Mutational analysis of a nanobody against a Chloroflexota response regulator

The starting design is a nanobody (VHH) modelled against a response regulator from Chloroflexota, or possibly one domain of it. All structures and binding effects described here come from computation, not experiment. Residues are numbered sequentially along each chain, without an antibody numbering scheme.

Target: MADAIMIVDDDRDFRTTLHEISQDEGWGVVSTEDGYQAIQLASMSPFDLVFMDIRMPGIDGVETFLKIKETLPECMVVMMTGHADQSLIKKALREGAITCLRKPVSIEQVLEIASKALPQR

Starting nanobody: EVQLVESGGGLVQPGGSLRLSCAASGVTGSIYRMGWFRQAPGKGREFVATHNGLSPDGRTNYADSVKGRFTISRDNAGNSVYLQMNSLRAEDTAVYYCLFSVDGEDPDYFVKAYWGQGTQVTVSS

Folding the sequences together gives this model.
């Protein structure tokens, strides 16, 4: 399976949920907790969809998103956070993010977003 | 309930022009972003253009593949967004979807993207 989705988040439950969905849907999923590693992964493999946590140690999700856009300008990046950090959310939207999910992210949200981002069968 | 309706698609020859329109209704929250994405057969939805929803003179962004040929704009009220597509090419063939990013409409989102039903653009060589 080719990699289609990247998860940039340290939340084990979300990673587990997405991997379970990926088995049923035939998706390729790669996960990382590190924004710098996410940028590196994006430079080595094409992704259709990235789920990006806004708050991360080191480089934040908005800066990570901007760097990923340099190599994957057509990739759909979906922001997520458990915190109502309005300044980071507004920064992400200003820089081109289209949505920001409230964590925890549900299976229904993942399926709806993936249906937009991934190739149709 | 937020509803988006696209229109303006059709069949056009290479080099031709089309103007897409998208009208939003049922919006009760704050519109942060308006935009257009497109989906060709066998691909996911890809970015085309966005407009800052905060003002009519707001910042715009374009995919490199459409810069200089496509222009995004909005009405003064901020409930409609348009895409003027000039110098169309075969590779522009796709279903075009408008998008509004809205705050305050769904408790499971800080900002939720709403999509229209899509309008087909076919550029036939």

The nanobody's CDR3 loop runs along the target's Ile98 to Arg102, pairing backbone to backbone with Cys100 and Arg102. CDR1 meets the target helix carrying Lys90, Leu93 and Arg94, while framework residues Phe37 and Trp115 cover the target's Met76 and Ile98. All mutations below are in the nanobody.

Round 1 applies Arg59Glu/Asp108Gly to the starting design. Arg59, in CDR2, has no steady contact, and the backbone of Asp108, in CDR3, hydrogen-bonds to target Arg102 and Gln109. Predicted affinity rises, making this the current lead. Gly108 keeps both bonds, and Glu59 grazes target Arg94. Removing a positive charge near that arginine may help, though the two mutations are not separated.

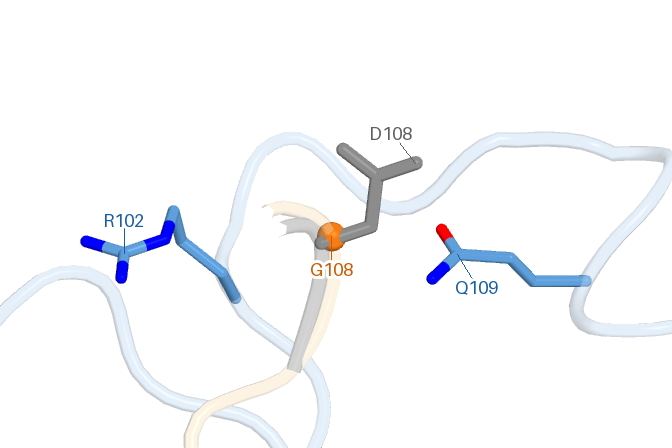
Asp108Gly near target Arg102 and Gln109, with the old side chain gray, the new one orange and target residues blue. These views use one predicted model apiece and draw its polar contacts as dashes; only those that persist from model to model count as bonds in the text.

Round 2 tests Ser101Asp in CDR3, where the serine hydrogen-bonds to the backbone of target Ile98. The variant ranks worse and is dropped. Aspartate loses that bond and only brushes target Leu93, Ile98 and Thr99. A carboxylate probably cannot replace the hydroxyl as a hydrogen-bond donor.

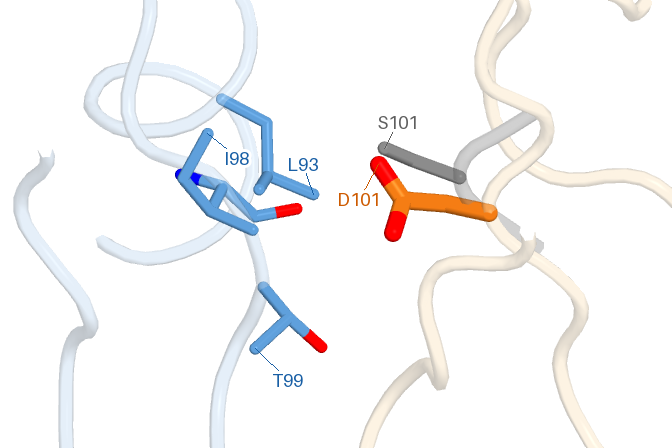
Ser101Asp with target Leu93, Ile98 and Thr99.

Round 3 tries Tyr32Trp/Val111Thr. Tyr32, in CDR1, rests on target Lys90 and Leu93, while Val111, in CDR3, touches Leu93 and bonds through its backbone to Thr99 and Cys100. Predicted binding is essentially unchanged, so the current lead stays. Trp32 holds only Lys90, and threonine, shaped much like valine, keeps every contact.

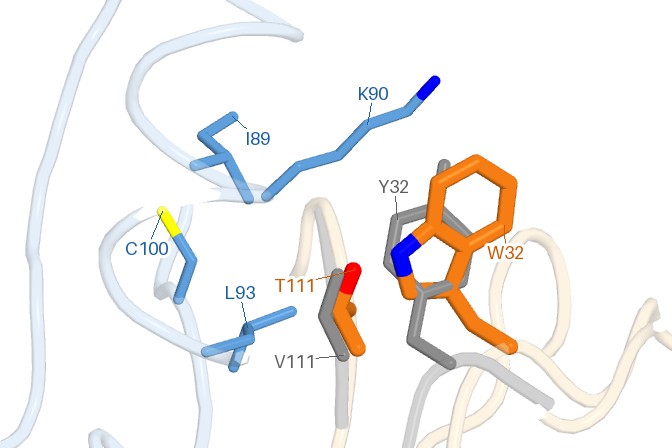
Tyr32Trp/Val111Thr with target Ile89, Lys90, Leu93 and Cys100.

Round 4 introduces Pro107Ala/Phe110Trp in CDR3. The Pro107 backbone bonds to target Arg102, and Phe110 sits in a pocket formed by target Thr81, His83, Ala84, Ile89, Cys100 and Arg102. The pair is predicted to strengthen binding and is carried forward. Ala107 keeps its bond, while Trp110 retains the packing and adds a hydrogen bond to the Thr81 backbone. The indole NH is a plausible source of the gain, although alanine may contribute.

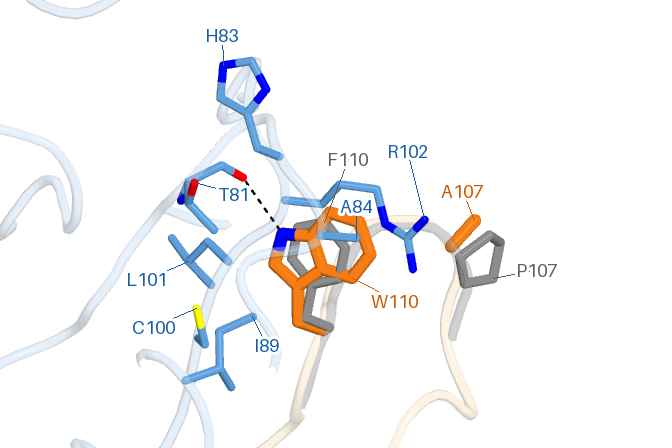
Pro107Ala/Phe110Trp with target Thr81, His83, Ala84, Ile89, Cys100 and Arg102.

Round 5 applies Ser101Asp to this new lead, again replacing the hydroxyl bonded to target Ile98. Predicted affinity falls sharply, and serine is kept. The bond disappears as before, and a new one from the nanobody's Arg33 to the Ile98 backbone apparently cannot compensate.

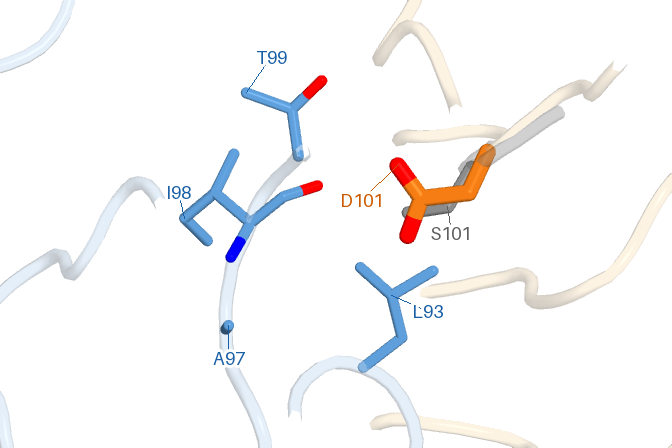
Ser101Asp with target Leu93, Ala97, Ile98 and Thr99.

Round 6 tests Arg33Gln/Ser55Val. Arg33, in CDR1, bonds to the backbone of target Leu93 and Arg94, whereas Ser55, in CDR2, has no lasting contact. The variant ranks better and becomes the current lead. Gln33 lies against Leu93 and bonds to the target's Ala97 backbone, while Val55 stays off the interface. A neutral amide may suit the surroundings of Arg94 better than another positive charge, but its effect is not isolated.

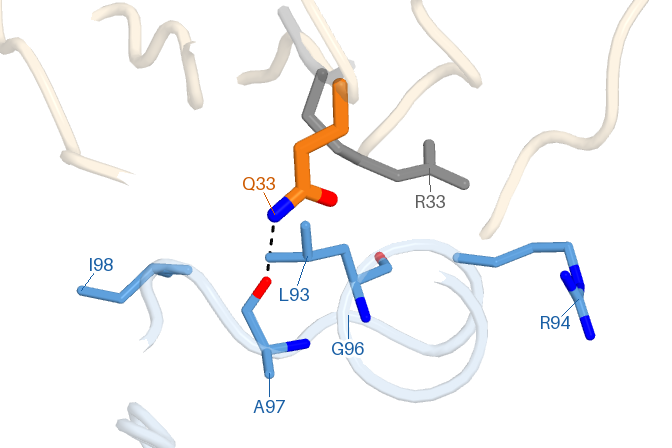
Arg33Gln with target Leu93, Arg94, Gly96, Ala97 and Ile98.

Round 7 combines Glu59Leu/Ser101Glu, replacing a light contact with target Arg94 and the hydrogen bond to target Ile98. This is predicted to weaken binding greatly and is discarded. Leu59 still skims Arg94, and Glu101 leans on Ile98 without bonding to it. The result echoes aspartate at 101, though losing the charge at 59 may also matter.

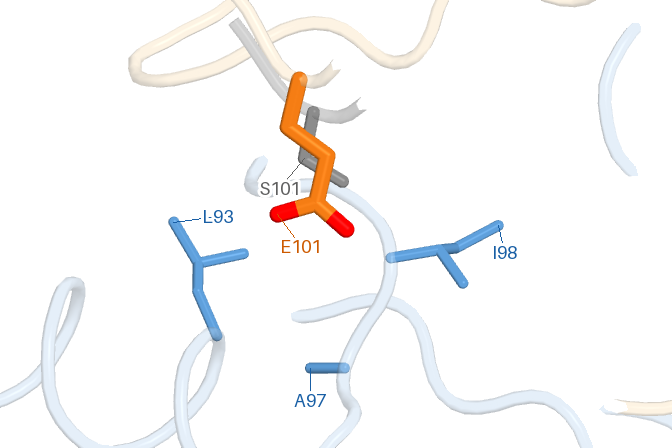
Ser101Glu with target Leu93, Ala97 and Ile98.

Round 8 tries Tyr109Arg/Val111Gly in CDR3. Tyr109 lies against target Leu101 and Gln109, and Val111 against target Leu93, and both make backbone hydrogen bonds. The variant ranks far worse and is rejected. No reliable binding pose emerges, so new contacts cannot be assigned. Removing two packing side chains and adding a flexible glycine may unsettle the strand pairing.

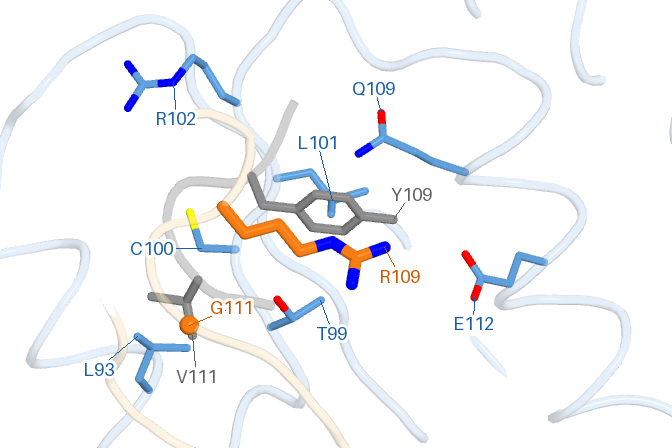
Tyr109Arg/Val111Gly with target Leu93, Thr99, Cys100, Leu101, Arg102 and Gln109.

Round 9 returns to Ser101Asp, now alongside Gln33, with the serine still bonded to target Ile98. A large drop in predicted affinity rules it out. That bond is lost, as are framework contacts from Phe47 and Ser65 to target Glu74, suggesting a wider shift in how the nanobody sits.

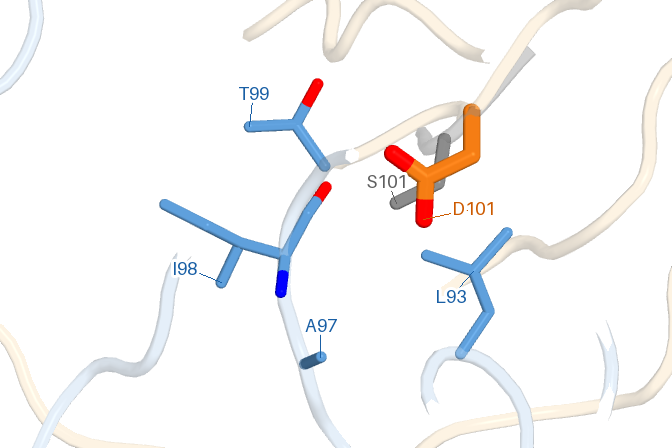
Ser101Asp near target Leu93, Ala97, Ile98 and Thr99.

Round 10 introduces Gly108Tyr/Tyr109Ile. The Gly108 backbone bonds to target Arg102 and Gln109, and Tyr109 covers target Leu101 and Gln109. Predicted binding is much weaker, and neither mutation is kept. Tyr108 preserves the backbone bonds, but Ile109 makes only glancing contacts. The lost aromatic ring at 109 is the likelier cause.

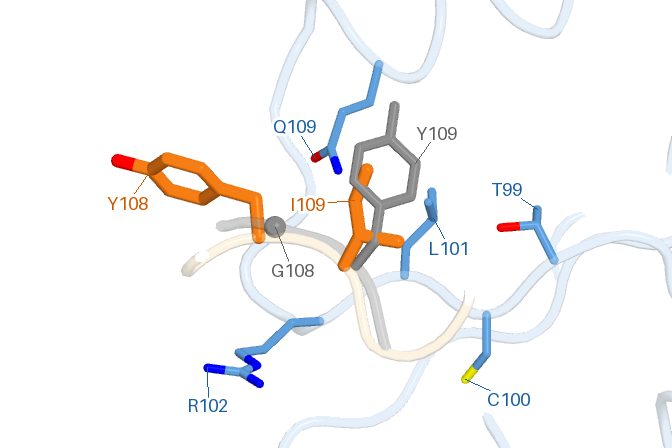
Gly108Tyr/Tyr109Ile with target Thr99, Cys100, Leu101, Arg102 and Gln109.

Round 11 tests Asn52Asp at a CDR2 position that just reaches target Arg94. It ranks about the same and is not adopted. Aspartate remains at the fringe and forms no salt bridge, which probably explains why the added charge does little.

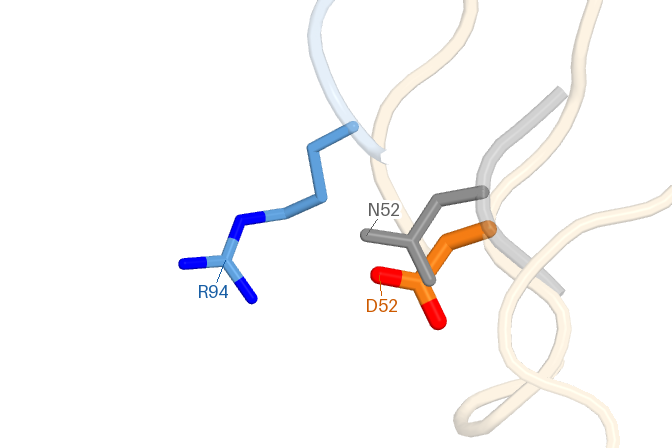
Asn52Asp beside target Arg94.

Round 12 makes Leu99Tyr at the base of CDR3, where leucine packs against target Ile98. Predicted affinity rises, and the variant takes over as the current lead. Tyrosine keeps that contact. Elsewhere in the nanobody, Tyr32 gains a hydrogen bond to target Gln86, Phe47 reaches Gly96, and Gln33 trades its Ala97 bond for packing on Arg94. The larger ring may improve how the whole face seats.

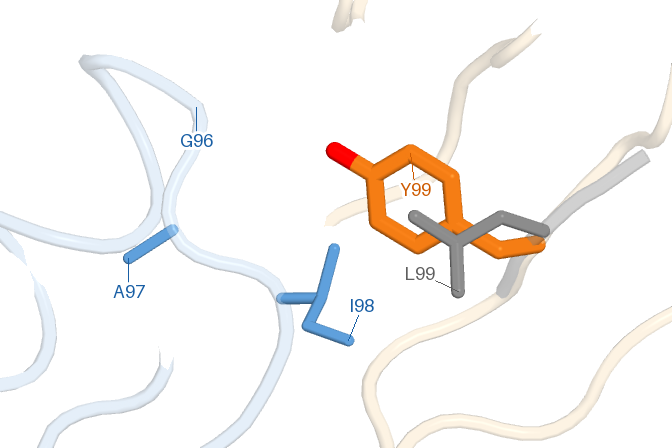
Leu99Tyr with target Gly96, Ala97 and Ile98.

Round 13 places Ser101Asp in the Tyr99 background, where serine retains its bond to target Ile98. The mutation is predicted to weaken binding severely and is set aside. Aspartate again fails to bond, and the link from Tyr32 to target Gln86 also goes. The repeated penalty points to a local mismatch at 101.

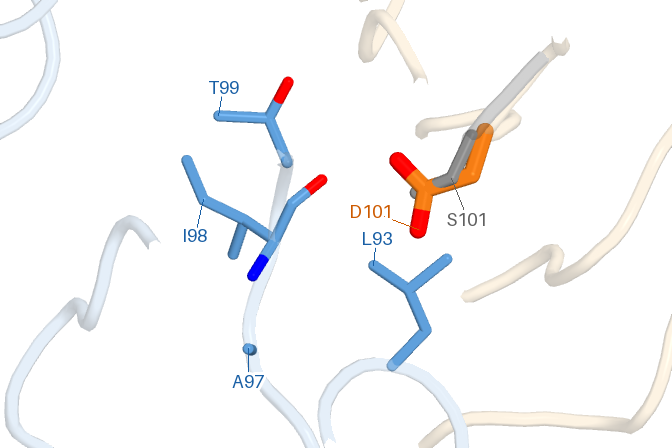
Ser101Asp beside target Leu93, Ala97, Ile98 and Thr99.

Round 14 tries Ser101Thr/Trp110Tyr, whose original residues bond to the target backbone at Ile98 and Thr81, respectively. The pair ranks worse, leaving the current lead in place. Thr101 makes no such bond despite its hydroxyl, perhaps because its methyl group gets in the way. Tyr110 stays in the pocket but bonds to target Gly82 instead and loses His83. Either change could be responsible.

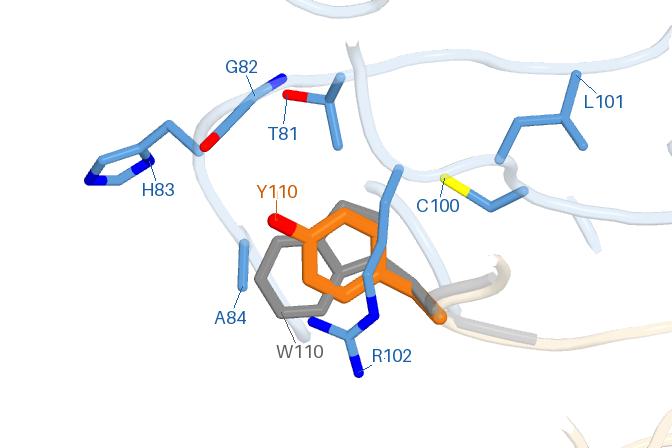
Trp110Tyr with target Thr81, Gly82, His83, Ala84, Cys100 and Arg102.

Round 15 tests Glu59Asp/Gly108Asp. Glu59 by now forms a salt bridge with target Arg94, and Gly108 keeps its backbone bonds to target Arg102 and Gln109. Predicted affinity holds level, and the current lead stands. The shorter Asp59 barely reaches Arg94, while Asp108 maintains both bonds. Unless the effects cancel, neither the salt bridge nor glycine is essential.

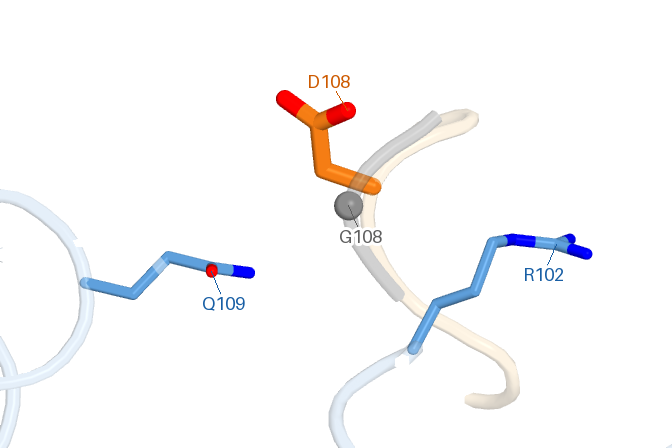
Gly108Asp with target Arg102 and Gln109.

Round 16 introduces Tyr32Val/Gly108Ala. Tyr32 contacts target Gln86, Lys90 and Leu93, and Gly108 binds through its backbone alone. The ranking hardly moves, so the pair is not retained. Ala108 keeps the backbone bonds, but Val32 has only a faint contact with Leu93. The contacts do not explain why this loss costs so little.

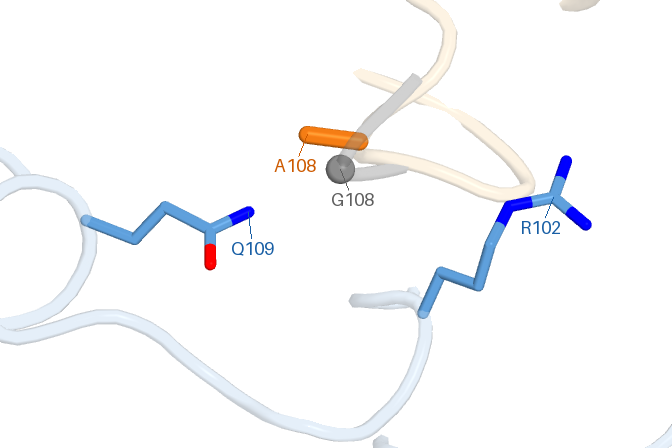
Gly108Ala with target Arg102 and Gln109.

Round 17 combines Thr50Val/Ala113Met. Thr50, in CDR2, lightly touches target Leu93, Arg94 and Gly96, and Ala113, in CDR3, sits against target Ile98. Predicted affinity falls steeply, and both are rejected. Val50 loses steady contact, while Met113 extends to target Thr99 and Ile113. The nanobody's bonds to target Gln86 and Leu118 vanish, so methionine may wedge the surfaces apart, though valine could share the blame.

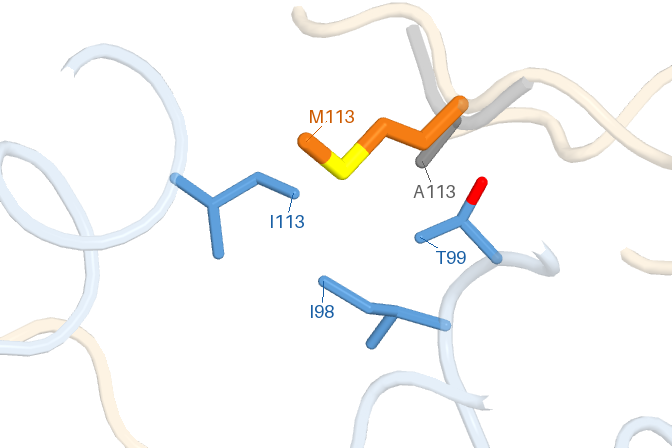
Ala113Met with target Ile98, Thr99 and Ile113.

Round 18 tests Tyr32Ile/Trp110Lys, replacing the ring against the target's Lys90 and Leu93 and the ring in its Thr81 pocket. The variant ranks far worse and is dropped. Ile32 keeps only Leu93. Lys110 loses target Thr81, His83 and Ala84 and brings a positive charge close to Arg102. Since valine at 32 appeared tolerable, lysine is probably the main cause.

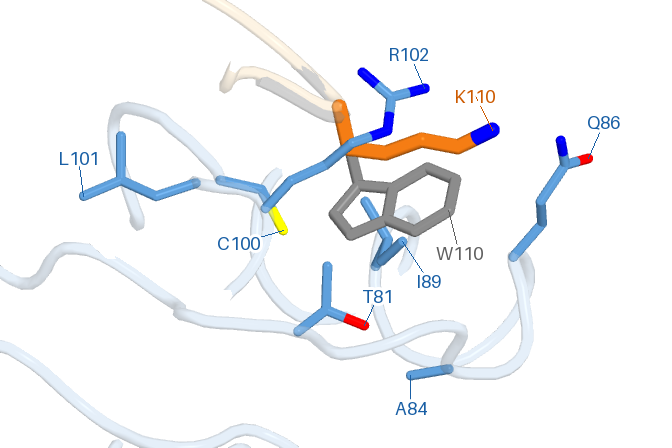
Trp110Lys with target Thr81, Ala84, Ile89, Cys100 and Arg102.

The best design overall is the round 12 lead, carrying Arg33Gln/Ser55Val/Arg59Glu/Leu99Tyr/Pro107Ala/Asp108Gly/Phe110Trp. It ranks far better than the starting design in predicted binding, and its interface is modelled with confidence.

Final nanobody: EVQLVESGGGLVQPGGSLRLSCAASGVTGSIYQMGWFRQAPGKGREFVATHNGLVPDGETNYADSVKGRFTISRDNAGNSVYLQMNSLRAEDTAVYYCYFSVDGEDAGYWVKAYWGQGTQVTVSS

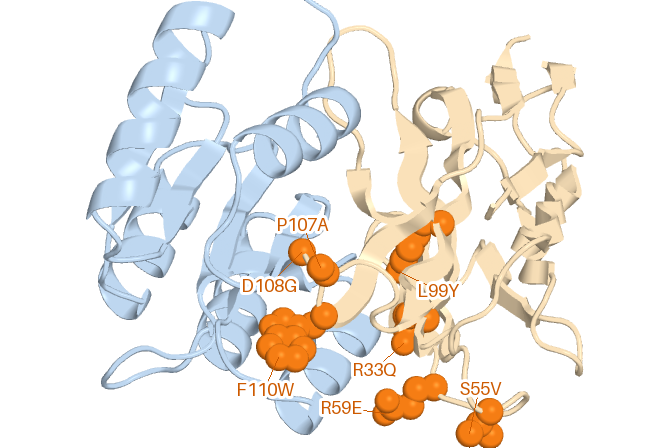
The final complex, with the target pale blue, the nanobody pale orange and side chains that differ from the start as orange spheres.

For this target, the predictions favor a CDR3 that pairs with the strand at Cys100 and Arg102 and anchors itself with aromatic side chains. On the nanobody, that means tryptophan at 110 for the Thr81 pocket, tyrosine at 109 over Leu101, and tyrosine at 99 against Ile98. Serine is preferred at 101, where no tested replacement keeps the bond to the target's Ile98 backbone. Valine or threonine suits 111, and alanine appears safer than methionine at 113. Near the target's Arg94, the favored designs have glutamine at 33 and an acidic residue at 59 in place of arginines. Nanobody positions 32, 52 and 108 look more permissive. The predictions argue against acidic residues at 101, a positive charge at 110, and stripping the packing side chains from 109 and 111, although only aspartate at 101 is tested on its own.